# An antibody Fv against a stress-response A/B barrel protein

The surface this antibody covers is a largely nonpolar helical stretch, interrupted by a lysine and bordered by strands that carry polar side chains. It belongs to a stress-response A/B barrel domain-containing protein from Ktedonobacteria, and the sequence shown may be one domain of that protein.

Target sequence: MVTHVVLVQPKAETTKEQIETVLKQAQALKDIIPGIQDAHGGKNLSQHTQGYQYGLVMHFDSMQHLQEYLPHPAHLIVAKEIVSLSDNLIEFNLAQ

Starting Fv: VH: EVQLVQSGAEVKKPGASVKVSCKASGYTGLYVYDHWVRQAPGQGLEWIGYIRADYGTTTYARKFQGRVTMTADTSTSTVYMELSSLRSEDTAVYYCARAELPFSGAMAYWGQGTLVTVSS VL: DVQVTQSPSSLSASVGDRVTITCRSSQSLDPEIAKKMLSWYLHKPGKAPQLLIYEGSTRASGVPDRFSGSGSGTDFTLTISSLQPEDFATYYCQQAGPKSVTFGQGTKVEIK

The two are predicted to dock like this:
Amino acid sequence: MVTHVVLVQPKAETTKEQIETVLKQAQALKDIIPGIQDAHGGKNLSQHTQGYQYGLVMHFDSMQHLQEYLPHPAHLIVAKEIVSLSDNLIEFNLAQ
Amino acid sequence: EVQLVQSGAEVKKPGASVKVSCKASGYTGLYVYDHWVRQAPGQGLEWIGYIRADYGTTTYARKFQGRVTMTADTSTSTVYMELSSLRSEDTAVYYCARAELPFSGAMAYWGQGTLVTVSS
Amino acid sequence: DVQVTQSPSSLSASVGDRVTITCRSSQSLDPEIAKKMLSWYLHKPGKAPQLLIYEGSTRASGVPDRFSGSGSGTDFTLTISSLQPEDFATYYCQQAGPKSVTFGQGTKVEIK
């Protein structure tokens, strides 16, 4: 199993509604793209965010499923929107 | 803007291999996929495959499986395409092309092309 | 693998003519997703290909307004509303999918 984490530093002009909408679209990718066990996104509840106020956590069946997810057209559509709303992103991948 | 600069023309004999380089300069976006596309004389554009350098992952067109290898050197912002077991029909201009996220996977930036000639 | 068929393979036209090129893709993706991964390129001998249209209908930066893309699902069209001398070239559509990218065979636009 591979855990894929994306931490989002939104632009100053990005509204809460915009980022929450795109994170819901990201979570819905589990219904479209094979090999996603679950997907969760939302506000970072930590007091130590360094501006990364939102995040997405996805669990994949395998590294191969993550590698197929990344170029998938459905994911790229969502990724484009997340990037357009953000000053910066951090990706973190963990194997179990 | 990204600029892609490719290595020079090559003349090869059948059965040999060729390795073409593509060096990127300028801004590098997120979700970068470096493609290789060729055009044989009198033919259209033909996709060979891509490499995603940050993950080191590749996808090759079925026609080229087993003959093509793509690699990347991230320290020099250079990607490579190696085609083995060359035949006369592999004579073509080989392009690298960069797809990145603002363009939703479309190839927005192209190298100047590298002529590879395979002759006996 | 995805099949991409352009029509016509070639055409002759005069400056000022309206030119229409069609592209049919056998891509099995959701029609809206397929359009987002459909692009058009211009290619002249001795030059690198140039991106004209991406996401089915979005003009790339610096591309004149006379170029437009339309369509959805499996059928797409590139239109040049008033052909200019610099527009004589070969045009390619491209369908990107999850595991492959396919170019159409090209449409050569020649001066009449």

Every structure and every effect on binding here is a computational prediction, not a measurement. Numbering runs sequentially along each chain rather than following an antibody scheme. Binder residues are marked VH or VL, and unmarked residues belong to the target. Each design is built from the best one so far, the baseline, and its replacements are carried forward only where stated.

## CDR-H1 and CDR-H2 along the helices and strands

The first design is VH p.Thr57Leu, in CDR-H2, where the threonine rests against target Gln67. Versus the baseline, this variant is predicted to be the stronger binder, and it becomes the new baseline. Leucine keeps the Gln67 contact, while VH Tyr31 gains contact with Val83 and VH Tyr33 forms a hydrogen bond to the Leu70 backbone. The larger nonpolar side chain may help seat the neighbouring loop.

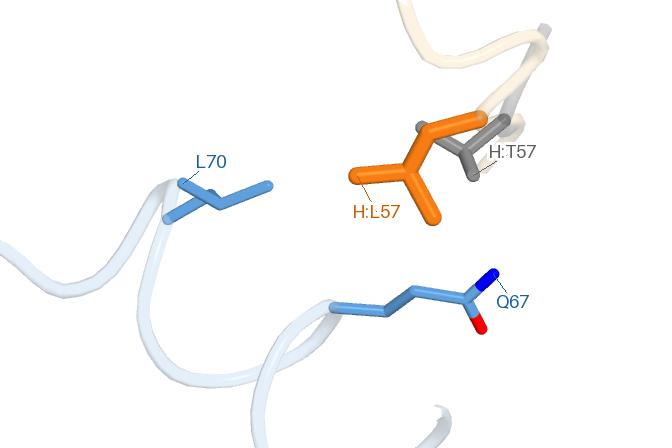
VH p.Thr57Leu beside target Gln67 and Leu70, with the old side chain in gray, the new one in orange and target residues in blue. Each close-up shows one of several predicted models, with close polar atoms joined by dashes; a bond that most other predictions lack is treated as absent in the text.

VH p.Tyr31Gln replaces a CDR-H1 ring that lies against target His75, Ala79 and Val83. Its predicted binding against the baseline: much weaker. The antibody can no longer be placed reliably on the target, so the new contacts are unknown. A flexible amide is probably a poor substitute for a broad ring on this mostly nonpolar patch.

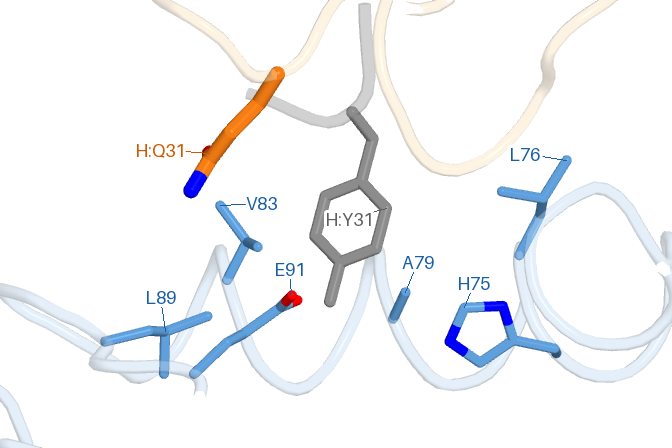
VH p.Tyr31Gln, laid onto the earlier design's pose, near target His75, Ala79 and Val83.

VH p.Tyr31Arg/p.Leu57Val changes the same ring along with the leucine beside target Gln67. Honestly, the modelled mutant looks like a long step backward. No dependable binding arrangement emerges. Arginine may be costly to bury near Ala79 and Val83, and valine has less reach than leucine, but their effects cannot be separated here.

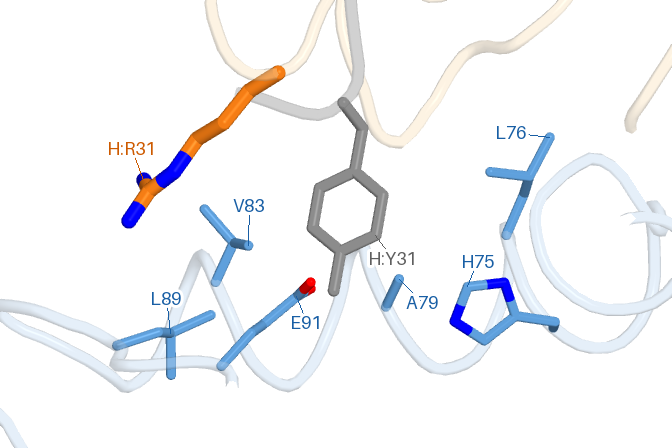
VH p.Tyr31Arg, laid onto the earlier design's pose, near target Ala79, Val83 and Glu91.

VH p.Tyr55His alters a CDR-H2 tyrosine that touches target Leu70 and hydrogen-bonds to Glu91 and Asn93. The way I read the prediction, this is a loss for binding. Histidine retains Leu70 and the Glu91 bond but loses Asn93, while VH Leu30 shifts from Val83 to Leu89. The shorter ring apparently cannot reach both polar partners on the strand.

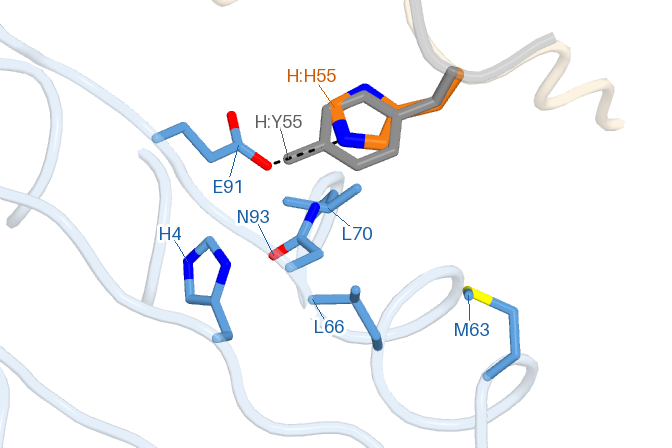
VH p.Tyr55His with target Leu70, Glu91 and Asn93.

VH p.Arg52Asn replaces a CDR-H2 arginine that only grazes target Leu70. The computed verdict is greatly reduced binding, with no trustworthy placement of the antibody. So slight a contact does not explain the result, although the arginine might support its loop or complement the charge of nearby Glu91.

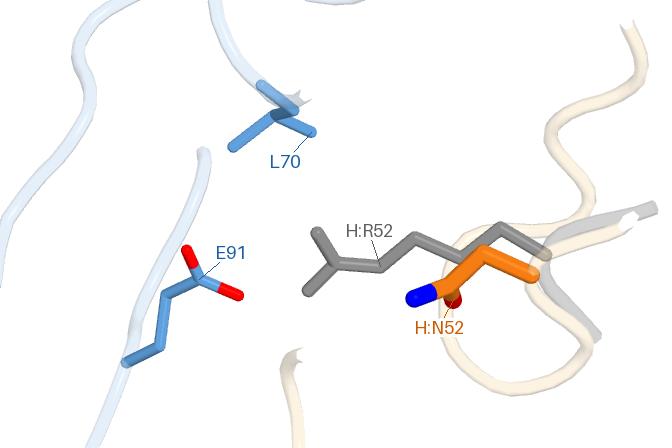
VH p.Arg52Asn near target Leu70 and Glu91.

## The helical face from target Leu70 to Val83

VH p.Leu101Asp/p.Pro102Glu puts two acids into CDR-H3. The leucine sits against target Ala79, Lys80 and Val83, and the proline's backbone hydrogen-bonds to Lys80. Introducing the pair is expected to lower binding sharply. The complex has no convincing geometry. Acids might seem natural partners for a lysine, but burying them, giving up nonpolar contact and loosening the loop probably cost more than the attraction returns.

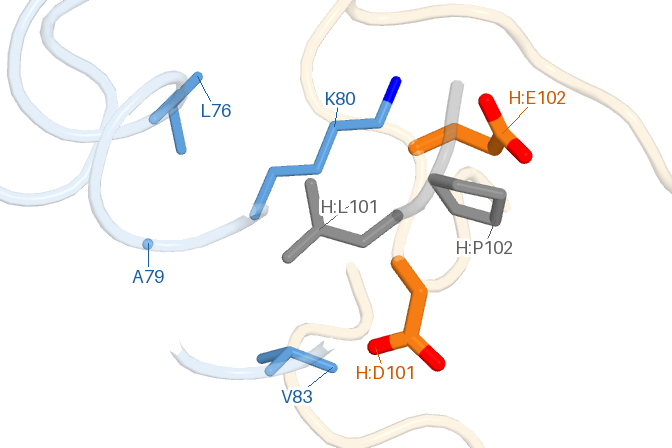
VH p.Leu101Asp/p.Pro102Glu with target Leu76, Ala79, Lys80 and Val83.

VH p.Tyr33Leu changes the CDR-H1 tyrosine that leans on target Pro71 and bonds to the Leu70 backbone. Versus the baseline, this variant is predicted to be a far weaker binder. Its position on the target is uncertain. Leucine offers neither a hydroxyl nor a flat face for the proline, which suggests that hydrophobicity alone is insufficient here.

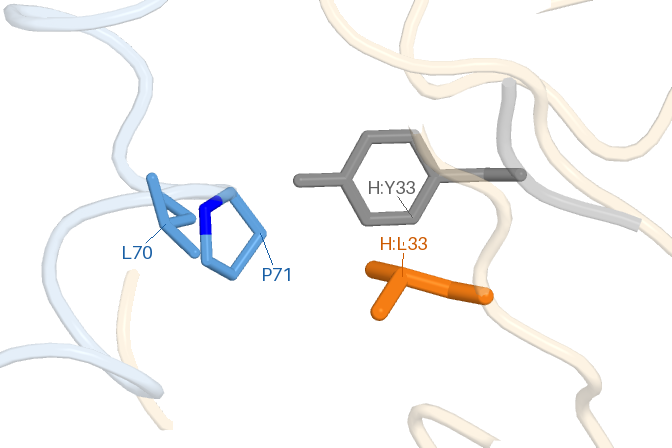
VH p.Tyr33Leu beside target Leu70 and Pro71.

VH p.Gly105Pro/VL p.Lys36Arg changes a CDR-H3 glycine with no consistent target contact and a CDR-L1 lysine lying against Ile77. This pair versus the baseline: about equivalent in predicted binding, so the baseline stays. Proline also finds no lasting partner, and arginine keeps Ile77 while bringing its positive charge close to Lys80. VH Phe103 picks up Leu76 and Ala79, and VH Leu57 reaches Pro71, but VH Tyr31 loses His75 and Ala79, and VH Leu30 loses Val83. These changes may roughly cancel.

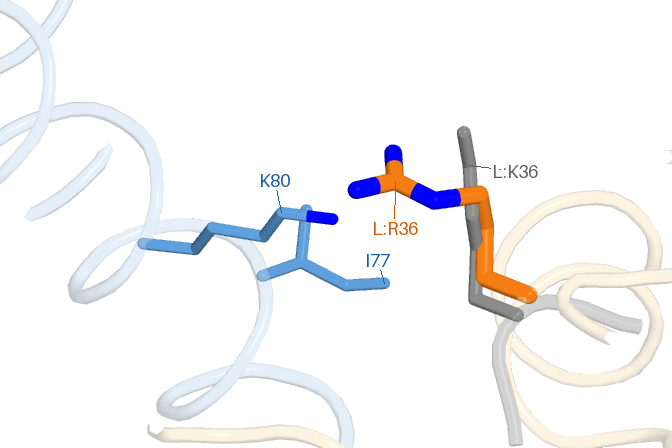
VL p.Lys36Arg with target Ile77 and Lys80.

VH p.Leu57Tyr/VL p.Glu55Tyr replaces the leucine at target Gln67 and the CDR-L2 glutamate that forms a salt bridge with Lys80. Frankly, the prediction makes this mutant look like a major setback. There is no reliable complex to inspect. Removing the lysine's charge partner is a plausible cause, as is crowding near Gln67, and both may contribute.

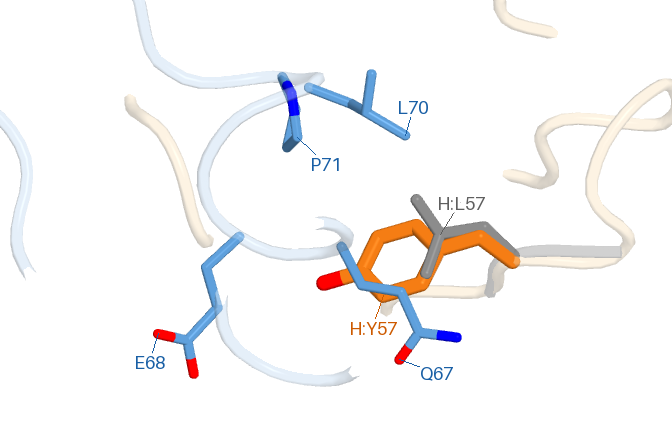
VH p.Leu57Tyr, laid onto the earlier design's pose, near target Gln67, Leu70 and Pro71.

VH p.Tyr33Asn/p.Tyr55Glu exchanges two rings: the first meets target Pro71 and the Leu70 backbone, and the second meets Leu70, Glu91 and Asn93. As I see it, the pair is a heavy loss for predicted binding. The antibody finds no well-defined seat. Asparagine probably lacks the ring's reach, while glutamate would bring a negative charge toward the acidic Glu91.

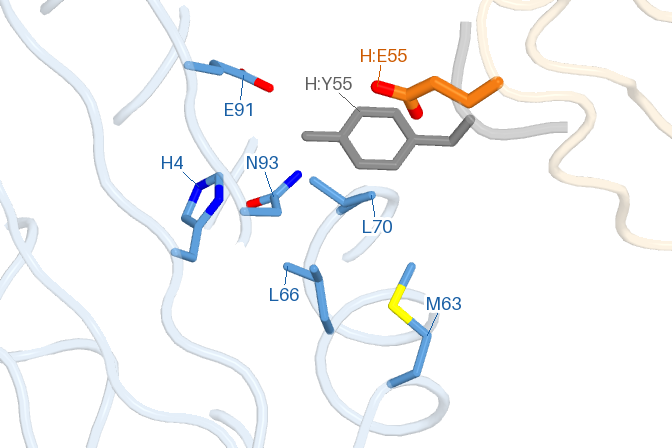
VH p.Tyr55Glu, laid onto the earlier design's pose, near target Leu70, Glu91 and Asn93.

VL p.Met37Phe replaces a CDR-L1 methionine that touches target Pro73. The verdict from the modelling is reduced binding. Phenylalanine reaches Pro73, Leu76 and Ile77, but VL Leu29 loses Pro73, and VL Ile33 loses Ala74 and Ile77. The rigid ring seems to win its contacts by displacing the rest of its loop, a reason to judge any side chain together with its neighbours.

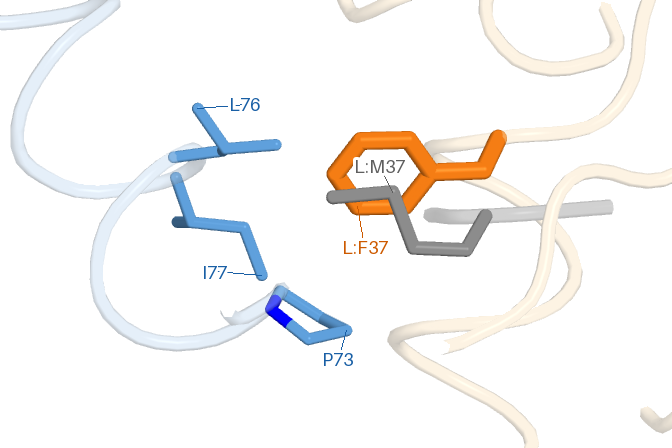
VL p.Met37Phe with target Pro73, Leu76 and Ile77.

## CDR-H3, CDR-L3 and their surroundings

VH p.Leu30Lys/p.Gly105Leu changes a CDR-H1 leucine resting on target Val83 and the CDR-H3 glycine that has no regular partner. Introducing these replacements is predicted to raise binding, and both enter the baseline. VH Lys30 hydrogen-bonds to Asn88, while VH Leu105 covers Leu76, Ile77 and Lys80. Around them, VH Tyr31 trades His75 and Ala79 for Leu89, VH Tyr33 gains Leu76, VH Leu57 gains Leu70, and VH Leu101 loses Val83. Leucine plausibly fills nonpolar space that the earlier proline did not reach, though the new hydrogen bond may share the credit.

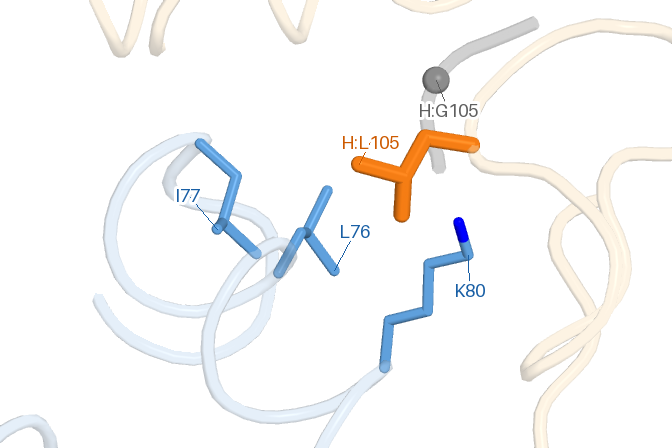
VH p.Gly105Leu with target Leu76, Ile77 and Lys80, the old binder laid onto the new pose.

VH p.Leu57Ser/VL p.Pro98Gln alters the leucine now touching target Gln67 and Leu70, and a CDR-L3 proline set against Pro73. Versus the baseline, this variant is expected to be much the weaker binder. How it would sit on the target is unresolved. Both replacements trade nonpolar surface for polar groups, and losing the proline may also relax CDR-L3.

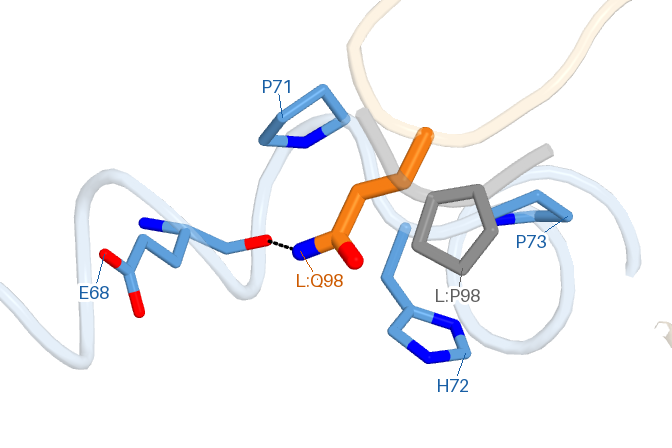
VL p.Pro98Gln near target Pro71, His72 and Pro73.

VH p.Ser104Leu/VL p.Gly97Tyr enlarges a CDR-H3 serine with no persistent contact and a CDR-L3 glycine that just brushes target Pro73. This design against the baseline: stronger in the prediction, and both replacements are kept. VH Leu104 lies across Leu76, Ile77 and Lys80, and VL Tyr97 rests on Pro73. VH Leu101 recovers Val83 as VH Pro102 leaves it and regains its backbone bond to Lys80, while VH Tyr31 loses Leu89 and VH Tyr33 loses Leu76. Fuller coverage of the nonpolar helical face is the likely benefit, and either replacement could supply it.

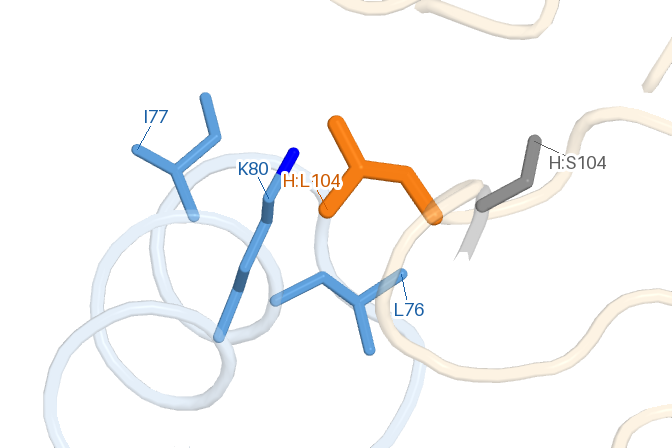
VH p.Ser104Leu with target Leu76, Ile77 and Lys80, the old binder laid onto the new pose.

## The flanks at target Pro71 and Val83

VH p.Tyr33Asn/p.Leu57Thr changes the tyrosine at target Pro71 and the Leu70 backbone, plus the leucine that now spans Gln67, Leu70 and Pro71. Honestly, this mutant looks like a large step backward in computed binding. Asparagine holds no stable contact, and threonine reaches only Gln67. VH Tyr31 moves from Val83 to His75 and Leu76, VH Lys30 meets Val83, and VL Ile33 loses Ala74 and Ile77. Shortening both side chains probably loosens this corner and lets the antibody shift.

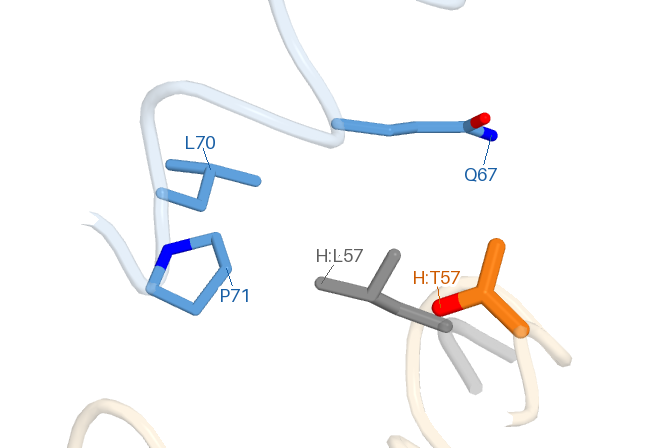
VH p.Leu57Thr beside target Gln67, Leu70 and Pro71.

VH p.Tyr33His/VL p.Met37Glu replaces that same tyrosine and the methionine on target Pro73. To my eye, the predicted effect is a severe loss for binding. Histidine touches Pro71 and Leu76 without bonding to the Leu70 backbone. Glutamate stays on Pro73, but VL Tyr97 loses that proline and VL Ile33 loses Ile77. The missing bond and a charge against nonpolar surface are both plausible causes.

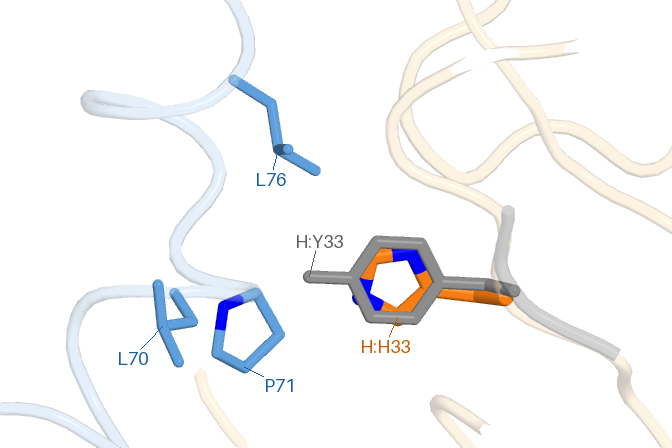
VH p.Tyr33His with target Leu70, Pro71 and Leu76.

VH p.Tyr33Phe/p.Leu57Pro removes the hydroxyl that bonds to target Leu70 and swaps the leucine covering Gln67, Leu70 and Pro71. The predicted verdict is strongly reduced binding. Phenylalanine meets Pro71 and Leu76 but cannot make the bond, and proline keeps only Gln67. This fits a role for the hydroxyl without proving it, because proline also sheds contacts and may distort CDR-H2.

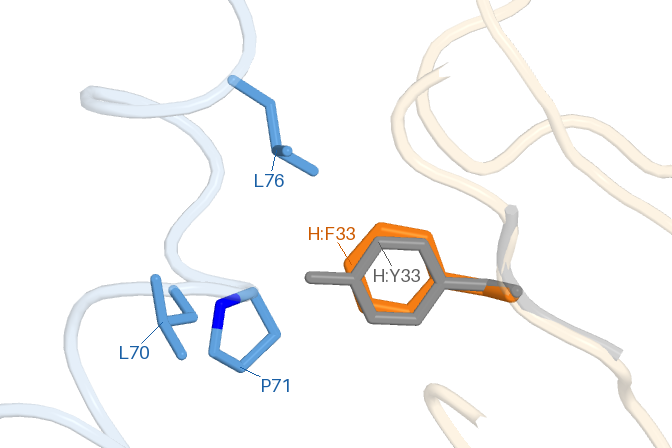
VH p.Tyr33Phe with target Leu70, Pro71 and Leu76.

VH p.Tyr31His/p.Leu101Ile changes the ring on target Val83 and the leucine against Ala79, Lys80 and Val83. Introducing the pair is expected to lower binding substantially. Histidine contacts and hydrogen-bonds to Glu91 instead of touching Val83, while isoleucine keeps the leucine's partners. Despite some new contacts elsewhere, VH Pro102 loses its bond to Lys80, and VL Ile33 slides from Ala74 and Ile77 to Pro73. Either the smaller polar ring or isoleucine's branching near the backbone could be shifting the fit.

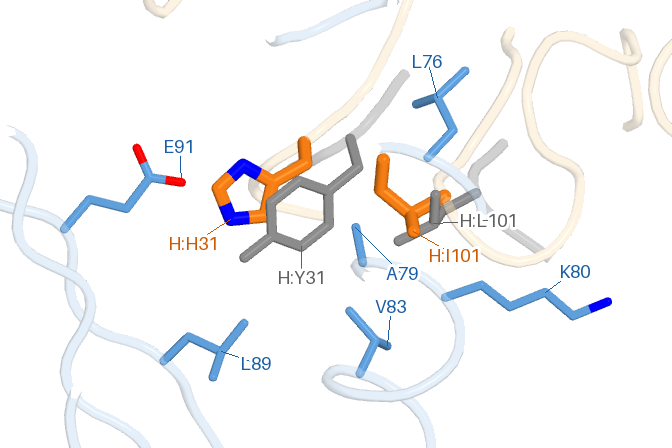
VH p.Tyr31His/p.Leu101Ile with target Ala79, Lys80, Val83 and Glu91.

## The interface as a whole

The best design carries VH p.Leu30Lys/p.Thr57Leu/p.Ser104Leu/p.Gly105Leu and VL p.Gly97Tyr. It is predicted to bind far better than the starting Fv, and its interface is modelled with confidence.

Final Fv: VH: EVQLVQSGAEVKKPGASVKVSCKASGYTGKYVYDHWVRQAPGQGLEWIGYIRADYGLTTYARKFQGRVTMTADTSTSTVYMELSSLRSEDTAVYYCARAELPFLLAMAYWGQGTLVTVSS VL: DVQVTQSPSSLSASVGDRVTITCRSSQSLDPEIAKKMLSWYLHKPGKAPQLLIYEGSTRASGVPDRFSGSGSGTDFTLTISSLQPEDFATYYCQQAYPKSVTFGQGTKVEIK

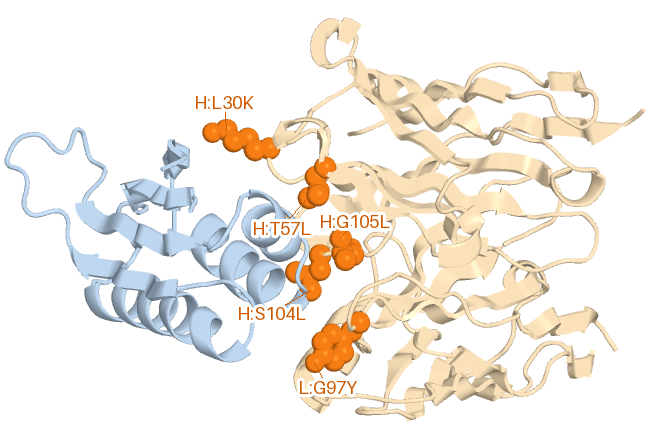
The whole final complex, with the target in pale blue, the binder in pale orange and side chains that differ from the start as orange spheres.

The predictions favor nonpolar coverage of the helical face: leucines at VH 101, 104 and 105 over target Leu76, Ile77, Ala79, Lys80 and Val83, and leucine at VH 57 beside Gln67, Leu70 and Pro71. VL Met37 and VL Tyr97 cover Pro73, with VL Ile33 on Ala74 and Ile77. Several of these preferences rest on paired replacements, so individual contributions remain uncertain.

Around that patch, the favored design keeps VH Arg52 and three tyrosines: VH Tyr31 against Val83, VH Tyr33 bonded to the Leu70 backbone, and VH Tyr55 bonded to Glu91 and Asn93. Target Lys80 has polar partners in VL Glu55 and the VH Pro102 backbone. The predictions argue against shrinking those tyrosines, putting charged or small polar groups at the central nonpolar contacts, and adding bulk where it displaces a loop that already fits.